# A nanobody against Cx9C motif-containing protein 4

The target is the mitochondrial Cx9C motif-containing protein 4 of Ophiocordyceps australis.

Target sequence: MTKDSPRSDVDAQPPCHPRACAIQNCLVSNNYNEAKCQAAVRALYDCCDAFYERYGNDASTPSCPMASLLQLKMRQLNKQN

Starting nanobody, numbered sequentially along its chain: QVQLVESGGGVVQTGDSLMLSCTVSGHGFSYYNVGWFRQTPRKQREFVAAINHDGKITIYGNSVKGRFTVSRDNAKNMVYLRMNSLKPEDTAVYFCAVIWLFFSPSDILDRVNYWGQGTQVTVSS

Backbone model:
């Protein structure tokens, strides 16, 4: 069951790659309308958060923003907190 | 860490063509979206061109559209920028960059994860 969650894609090669692909596919399918793809973006950020929890903020994967930028982007998604 | 190395810069004449190369080290090159940017003496980096991870989508800045072509060779871990009909205003340091979220040129600088060191292109009049 955990293998199907966005956070389980930390185990992918490279880490979180399926979540990045999902965003690009969504954007292509929706004429680059970012608003229609927010769920896919959230799923990537969830995976990237798990990636940094496991490997530390100095780690990297091509599919994730750097850890400091990730935190900013996650706050932006939750701006009504 | 991901490292990007640009090469192929140099001094050319107005009207010449030049091809820049970008090698992306580390794991899984075929998963990276890559962009080209340039920085002129005005010191603001300008978007030039980008290509998505499988090469099927390209986007171009307005100042280079029709003259520049971005391409990639995933077997060689290379991204290329072919610059035709070069003008003195194309003189700049050119950077390749990994872009973690690919599309629209607006705000594309906010989507750069890793920058290369840059290569100088000088176009003599």
């Amino acid at each position: 069951m955990t293998k199907d969650s966005p956070r389980s894609d930390v185990d992918a090669q490279p880490p979180c790659h399926p979540r990045a692909c999902a965003i690009q596919n969504c954007l292509v399918s929706n004429n680059y309308n970012e608003a229609k793809c927010q769920a896919a973006v959230r799923a990537l950020y969830d995976c990237c958060d798990a990636f940094y929890e496991r490997y530390g903020n100095d780690a990297s994967t091509p599919s994730c923003p750097m850890a400091s930028l990730l935190q900013l982007k996650m706050r932006q998604l939750n701006k009504q907190n | 860490q991901v490292q990007l190395v640009e090469s192929g810069g140099g001094v050319v004449q107005t009207g010449d063509s030049l091809m820049l190369s970008c090698t992306v080290s580390g794991h899984g090159f075929s998963y990276y979206n890559v962009g080209w940017f340039r920085q002129t003496p005005r010191k603001q980096r300008e978007f030039v061109a980008a290509i998505n991870h499988d090469g099927k989508i390209t986007i171009y800045g307005n100042s280079v559209k029709g003259r520049f072509t971005v391409s990639r060779d995933n077997a060689k871990n290379m991204v290329y920028l072919r610059m035709n009909s070069l003008k003195p205003e194309d003189t700049a340091v050119y950077f390749c960059a990994v872009i973690w979220l690919f599309f629209s040129p607006s705000d594309i600088l906010d989507r750069v994860n890793y920058w290369g060191q840059g290569t100088q292109v000088t176009v003599s009049s």

Every structure and effect described here comes from computer prediction, and none has been measured.

## CDR1 and the aromatic residues of CDR3

What is the expected effect on binding of G28→F together with F103→A in the nanobody?

Result: Likely improved over the starting design. G28, in CDR1, has no steady contact, whereas F28 rests against the target's P14 and P62. In CDR3, F103 lies against the target's L27, Y32 and E34, while alanine only grazes that tyrosine. The binder's F102 now leans on it, N113 gains contact with target M66, and R111 comes near the like-charged target K73.

Aromatic rings sit well on prolines, so F28 is a plausible source of the gain, though this mutant cannot separate the changes. Both enter the running best.

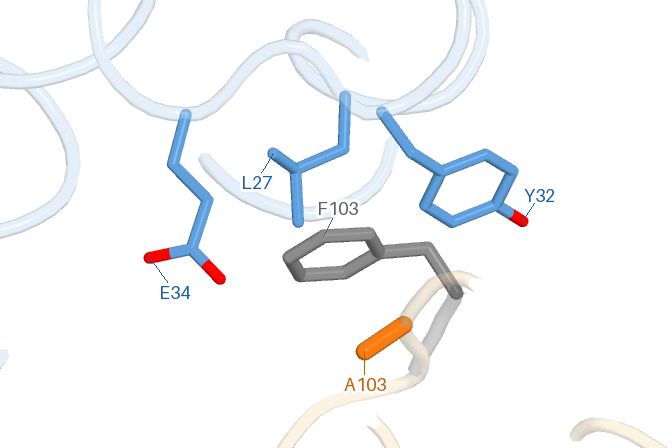
F103→A beside the target's L27, Y32 and E34, with the old side chain gray, the new one orange and target residues blue, as in all close-ups. Each close-up shows one of several predicted models, with close polar atoms joined by dashes; the text follows the consensus of the predictions, so the two can differ.

Is the binder's Y32→W better, worse or a tie?

Result: A predicted tie. This CDR1 tyrosine lies against P62 in a target loop. Tryptophan keeps that contact and also reaches T61, but the extra surface brings no evident benefit, so tyrosine stays.

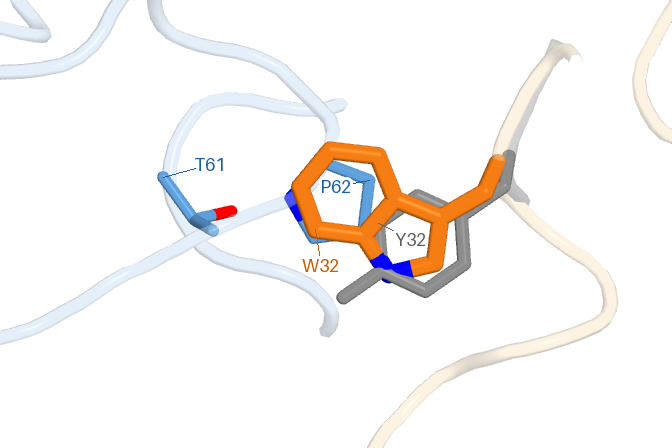
The binder's Y32→W beside target T61 and P62.

What happens to binding if we make Y31→T and F102→N?

Result: It is predicted to weaken. Y31, in CDR1, covers the target's P14, H17 and P62, and F102 leans on the target's Y32. With small polar side chains replacing both rings, the nanobody cannot be placed reliably. Lost nonpolar surface is a likely cause, at either position or both, and neither change is kept.

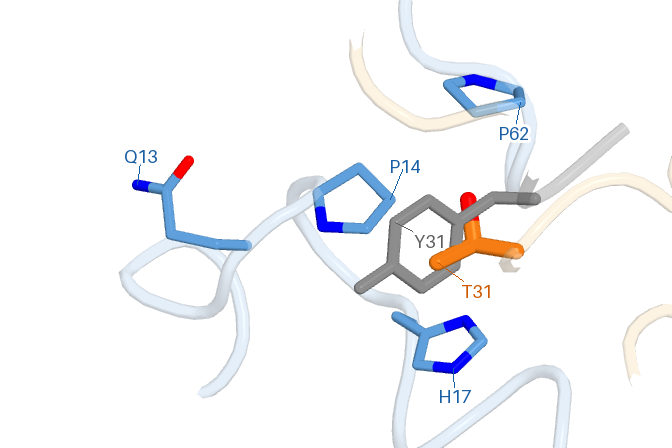
Y31→T with the target's Q13, P14, H17 and P62.

## Around position 101 and the target's helices

Which way does binding move with F28→N and L101→I?

Result: Nowhere much, in the prediction. N28 only brushes target P62, giving up phenylalanine's hold on it and on P14. In CDR3, L101 touches the target's I23 and L27, while isoleucine keeps just I23. The binder's I57 gains contact with target Q24, but W100 leaves target L44 and N113 loses its packing against M66. The pair is not adopted.

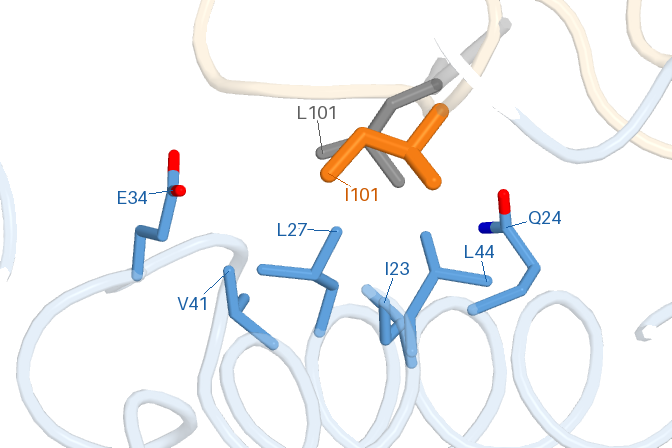
L101→I among target I23, Q24, L27, E34, V41 and L44.

What should we expect from L101→I alone?

Result: Binding is likely improved over the running best. The side chain keeps target I23 and trades L27 for V41. Next door, W100 gains a hydrogen bond to target Y45, although its contact with L44 and the packing of N113 against M66 again disappear.

Isoleucine branches closer to the backbone than leucine, which may suit these nonpolar helix residues. The previous mutant differs only in having N28, so losing F28 apparently cancelled this benefit. I101 joins the running best.

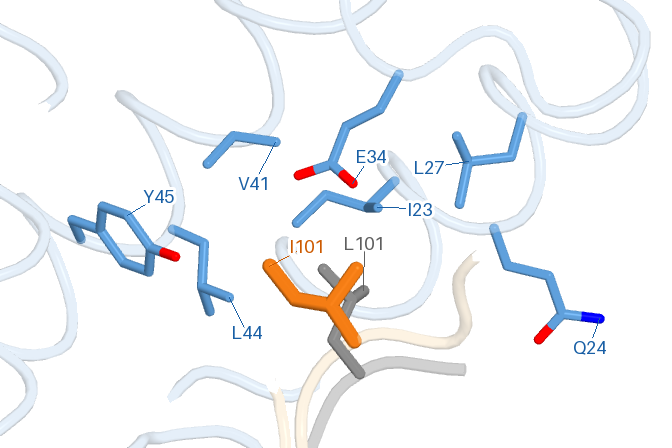
L101→I among target I23, Q24, L27, E34, V41, L44 and Y45.

How would you label I57→L with I101→R: better, worse or tied?

Result: Worse, as modelled. In CDR2, I57 skims the target's Q24, V28 and Y32, and leucine settles against V28. R101 keeps target I23, swaps V41 for L44 and forms a salt bridge with E34. The binder's I59 gains the target's Y32, and the backbone of S104 bonds to E34.

However, R111 loses its own bridge to E34, W100 its bond to Y45, and Y114 its contact with target M66. The new arginine may simply displace existing interactions, though L57 could share the blame. Both changes are dropped.

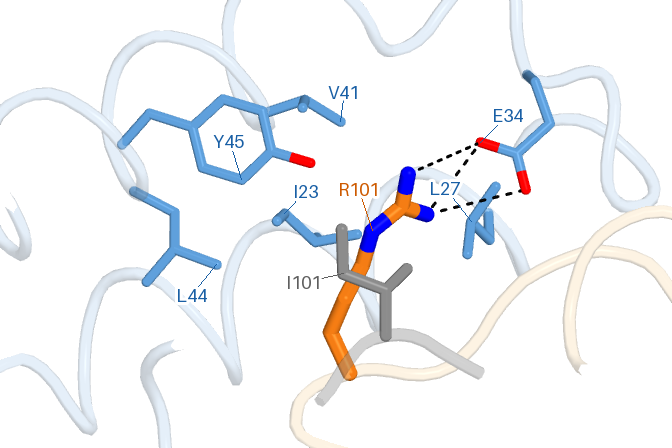
I101→R among target I23, L27, E34, V41, L44 and Y45.

## The target's prolines and the region around E34

What becomes of binding with Y31→P?

Result: It is expected to get weaker. Where tyrosine spans target P14, H17 and P62, proline makes only glancing contact with P62. The binder's S30 moves onto P14, but F28 loses both target prolines and W100 its bond to Y45. Proline restricts the backbone as well as removing the aromatic ring, which may explain why the damage spreads. Y31 stays.

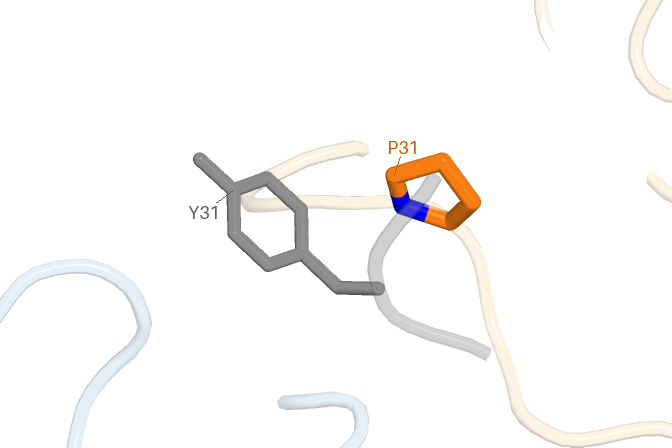
Y31→P, with the old binder laid onto the new pose and no target residue close enough to draw.

In which direction do the binder's Y32→D and R111→S take binding?

Result: Downward, by prediction. Aspartate retains little of tyrosine's contact with target P62. Serine, in CDR3, has no steady partner, so arginine's salt bridge to target E34 goes, along with its closeness to K73. W100 regains L44 but loses its bond to Y45, and the binder's D110 loses a salt bridge to K73. Either change could be costly, and neither is kept.

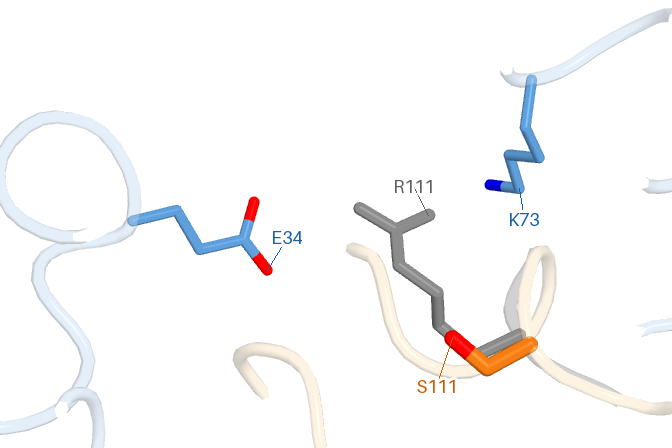
R111→S with target E34 and K73.

What is the forecast for N52→G combined with F102→Y?

Result: Likely impaired relative to the running best. N52, in CDR2, only grazes target Q24, and glycine has no steady contact. Y102 lies against Q24 instead of the target's Y32, while W100 loses both its packing and its hydrogen bond with Y45. That suggests a shift in CDR3, but we cannot assign it to one change. The mutant is set aside.

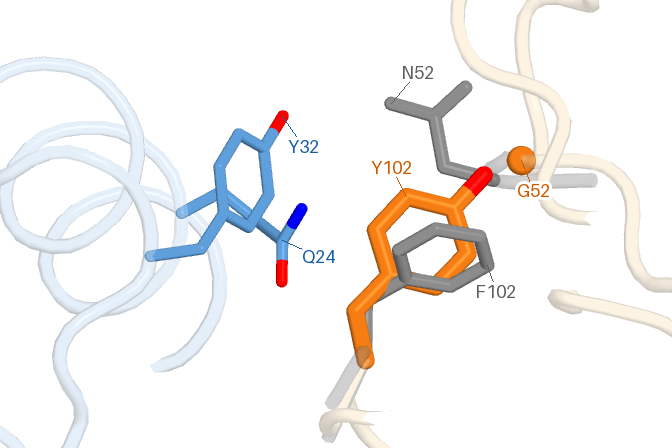
F102→Y and N52→G with the target's Q24 and Y32.

Does Y31→F win, lose or tie?

Result: It ties in the prediction. Phenylalanine covers target P14, H17 and P62 just as tyrosine does. The ring therefore seems to do the work, with little help from the hydroxyl. The running best keeps Y31.

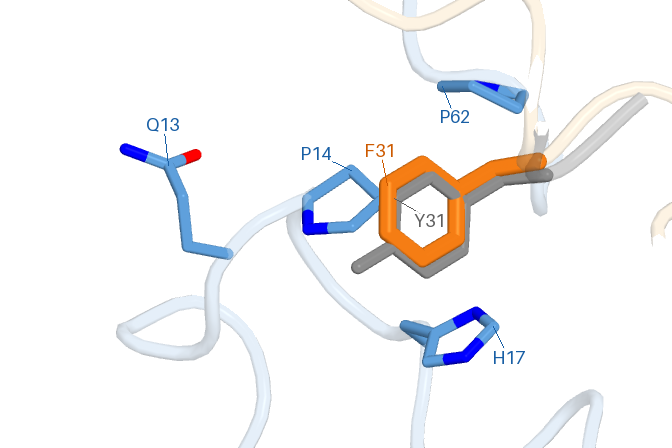
Y31→F with target Q13, P14, H17 and P62.

What if we go with R111→G?

Result: Predicted binding gets much weaker. Arginine bridges to target E34 while sitting near K73, and with glycine no dependable binding arrangement emerges. The missing bridge may not be the whole story, since the mutant carrying S111 also lacks it and still docks. Glycine's flexibility could unsettle CDR3 as well. R111 is retained.

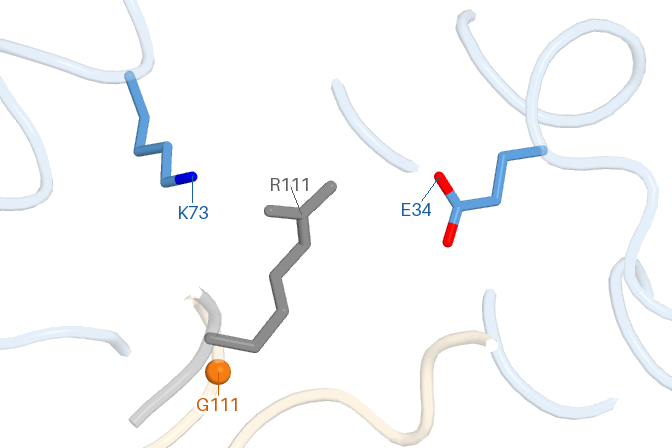
R111→G with target E34 and K73.

Where does binding go with F102→Y by itself?

Result: Down, according to the prediction. Phenylalanine rests on the target's Y32, whereas tyrosine only skims that residue and L27. W100 picks up target S63 but loses its bond to Y45. The added hydroxyl is thus enough to hurt without N52→G, perhaps because its bulk or polarity nudges the loop. The change is not kept.

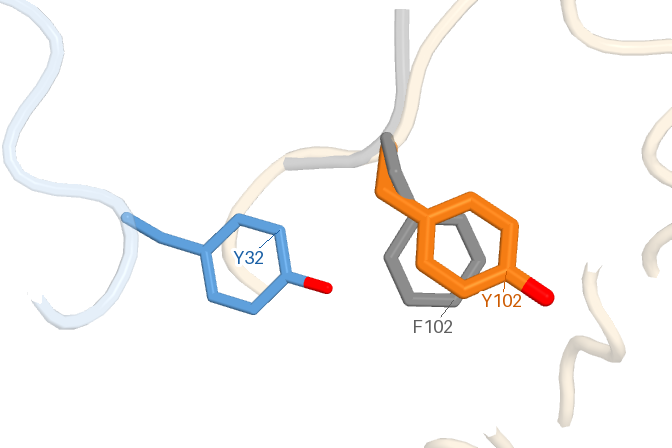
F102→Y beside the target's Y32.

## The base of CDR3 and its target partners

How is binding expected to fare with Y31→L and N113→Y?

Result: Likely far below the running best. N113, in CDR3, hydrogen-bonds to the backbone of target C64 and M66 and lies against P65, while Y31 covers P14, H17 and P62. The mutant has no trustworthy placement on the target. Tyrosine probably cannot copy the bonds of asparagine's compact amide, and leucine lacks a flat ring, but their separate costs are unknown. Both are discarded.

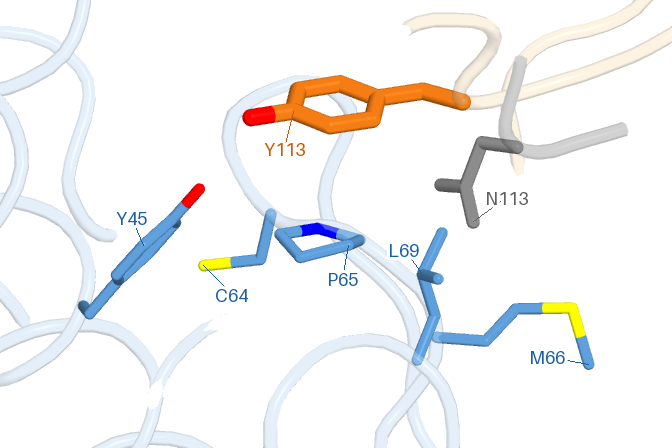
N113→Y with target Y45, C64, P65, M66 and L69.

Better, worse or level: which fits D110→K?

Result: Worse, as computed. This CDR3 aspartate forms a salt bridge with target K73, and lysine makes only faint contact there. W100 also loses its packing and hydrogen bond with Y45. Turning an attraction into a meeting of positive charges is the likely problem, so D110 stays.

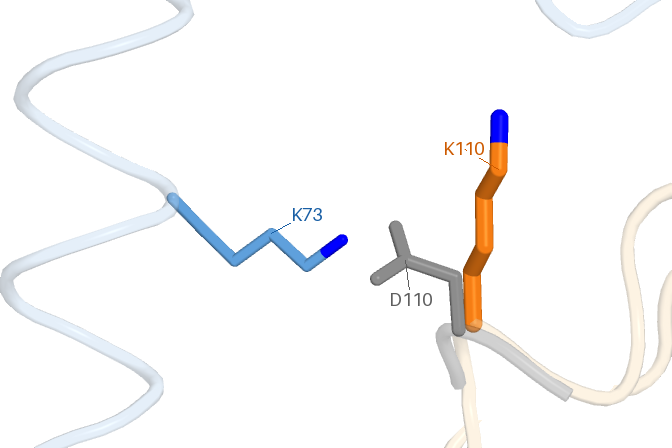
D110→K beside target K73.

What does R111→E do to binding?

Result: It is predicted to weaken it. Glutamate gives up the bridge to target E34 and forms one with K73, while D110 loses its own bridge to that lysine. The backbone of F102 gains a bond to target Q24, W100 exchanges its Y45 bond for contact with L44, and N113 replaces Y114 against M66. The new charge pair appears to replace an existing one at the expense of E34. The change is rejected.

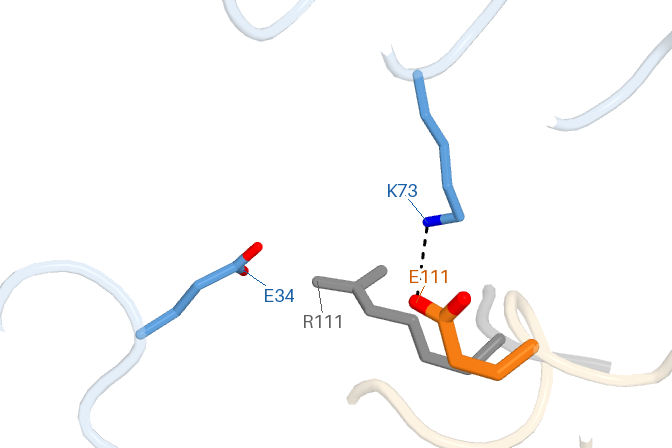
R111→E with target E34 and K73.

Which way do Y31→V and Y114→D send binding?

Result: Sharply downward in the prediction. Y114, at the end of CDR3, rests against target M66, and Y31 against P14, H17 and P62. With both replaced, the position of the nanobody becomes uncertain. Aspartate is a poor partner for methionine and valine is much smaller than tyrosine, so either could be responsible. Neither is carried forward.

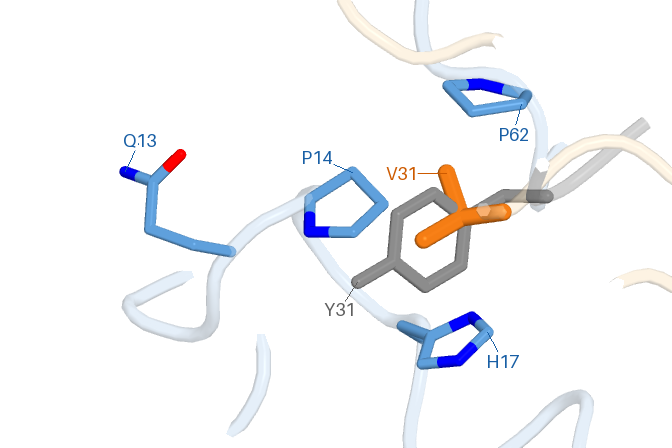
Y31→V with target Q13, P14, H17 and P62.

## Side-chain shape across the CDRs

What outcome should we expect for the binder's Y32→F with I57→V?

Result: Likely comparable to the running best. F32 preserves the contact with target P62, again suggesting that a ring is sufficient there. I57 only brushes the target's Q24, V28 and Y32, and valine still brushes the tyrosine, so little seems to be at stake. The running best is unchanged.

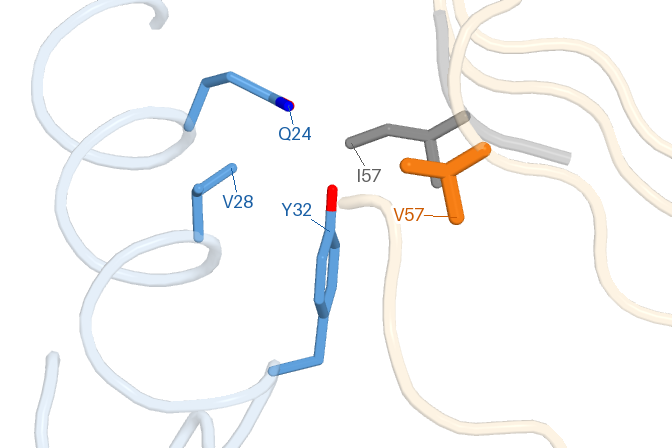
I57→V with the target's Q24, V28 and Y32.

Would you call Y31→I better, worse or a tie?

Result: Far worse, as predicted. Tyrosine's contacts with target P14, H17 and P62 give way to a complex that cannot be modelled with confidence. This change stands alone, so being nonpolar is evidently not enough at position 31. Since only phenylalanine has matched tyrosine, a flat aromatic face seems to be needed. Y31 remains.

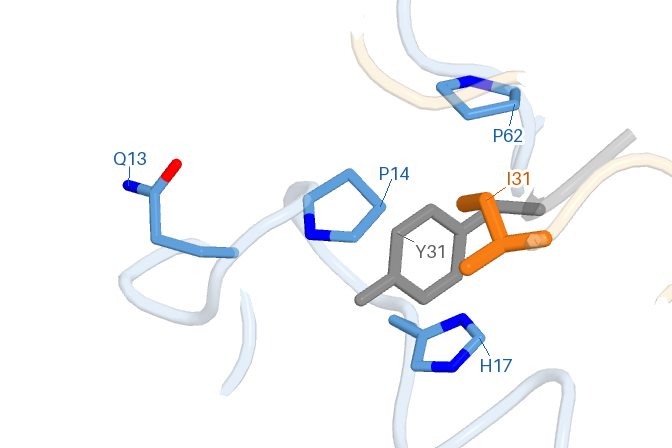
Y31→I with target Q13, P14, H17 and P62.

And what happens to binding with F102→L and R111→Y?

Result: It is predicted to improve greatly. Position 102 gives up its packing against the target's Y32, and its backbone hydrogen-bonds to Q24. Y111 replaces arginine's salt bridge with both a hydrogen bond and packing against target E34, and no longer holds a positive charge near K73. The binder's D107 also comes against E34, despite their like charges. W100 loses contact with target C64, and D110 its salt bridge to K73.

Tyrosine may engage E34 without arginine's repulsion, and the smaller leucine may let the loop settle. Neither is tested alone, so the credit goes to the pair, and both are kept.

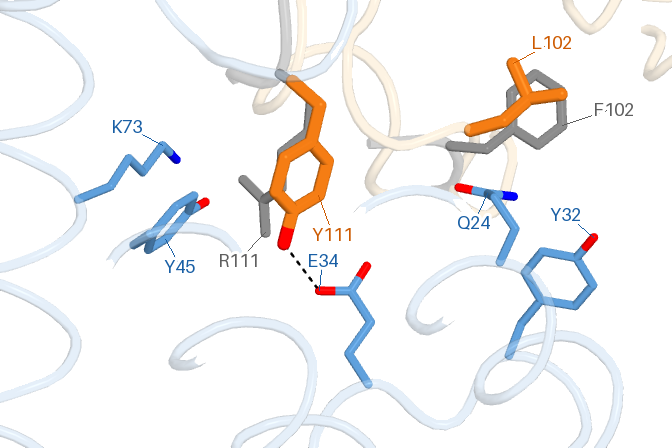
F102→L and R111→Y with the target's Q24, Y32, E34, Y45 and K73.

## The complete interface

The best design overall carries G28→F, L101→I, F102→L, F103→A and R111→Y. It is predicted to bind far better than the starting nanobody, with a confidently modelled interface.

Final sequence: QVQLVESGGGVVQTGDSLMLSCTVSGHFFSYYNVGWFRQTPRKQREFVAAINHDGKITIYGNSVKGRFTVSRDNAKNMVYLRMNSLKPEDTAVYFCAVIWILASPSDILDYVNYWGQGTQVTVSS

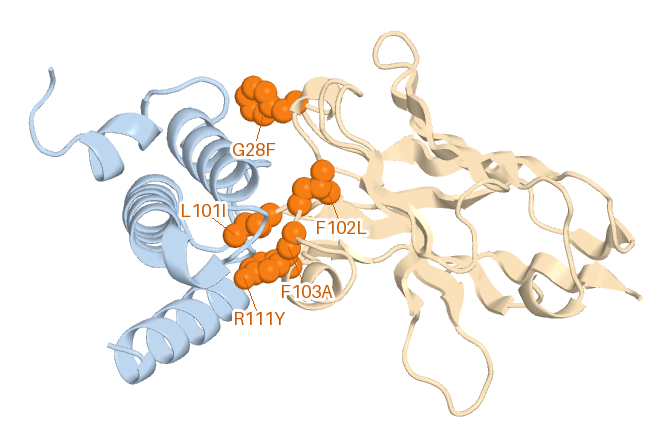
The whole final complex, with the target pale blue, the binder pale orange and side chains that differ from the start shown as orange spheres.

What does this target want from a binder? In CDR1, the predictions favor aromatic rings over the target's P14, H17 and P62: phenylalanine at 28, tyrosine or phenylalanine at 31, and any of the tested aromatics at 32.

In CDR3, they favor isoleucine at 101 against target I23, and L102 together with Y111 to engage Q24 and E34. The large ring at 103 appears dispensable, at least alongside F28. W100 lies against target P65, L69 and K73 and bonds to Y45. It is never varied, but that bond disappears in every weaker mutant built on I101 that still docks. The predictions also support keeping D110 near K73, N113 on the backbone of C64 and M66, and Y114 against M66, although the last two are replaced only alongside changes at 31.

They argue against nonaromatic residues at 31, tyrosine at 102, lysine at 110, and glycine or glutamate at 111. They also warn against new salt bridges that merely take a target residue from its existing partner.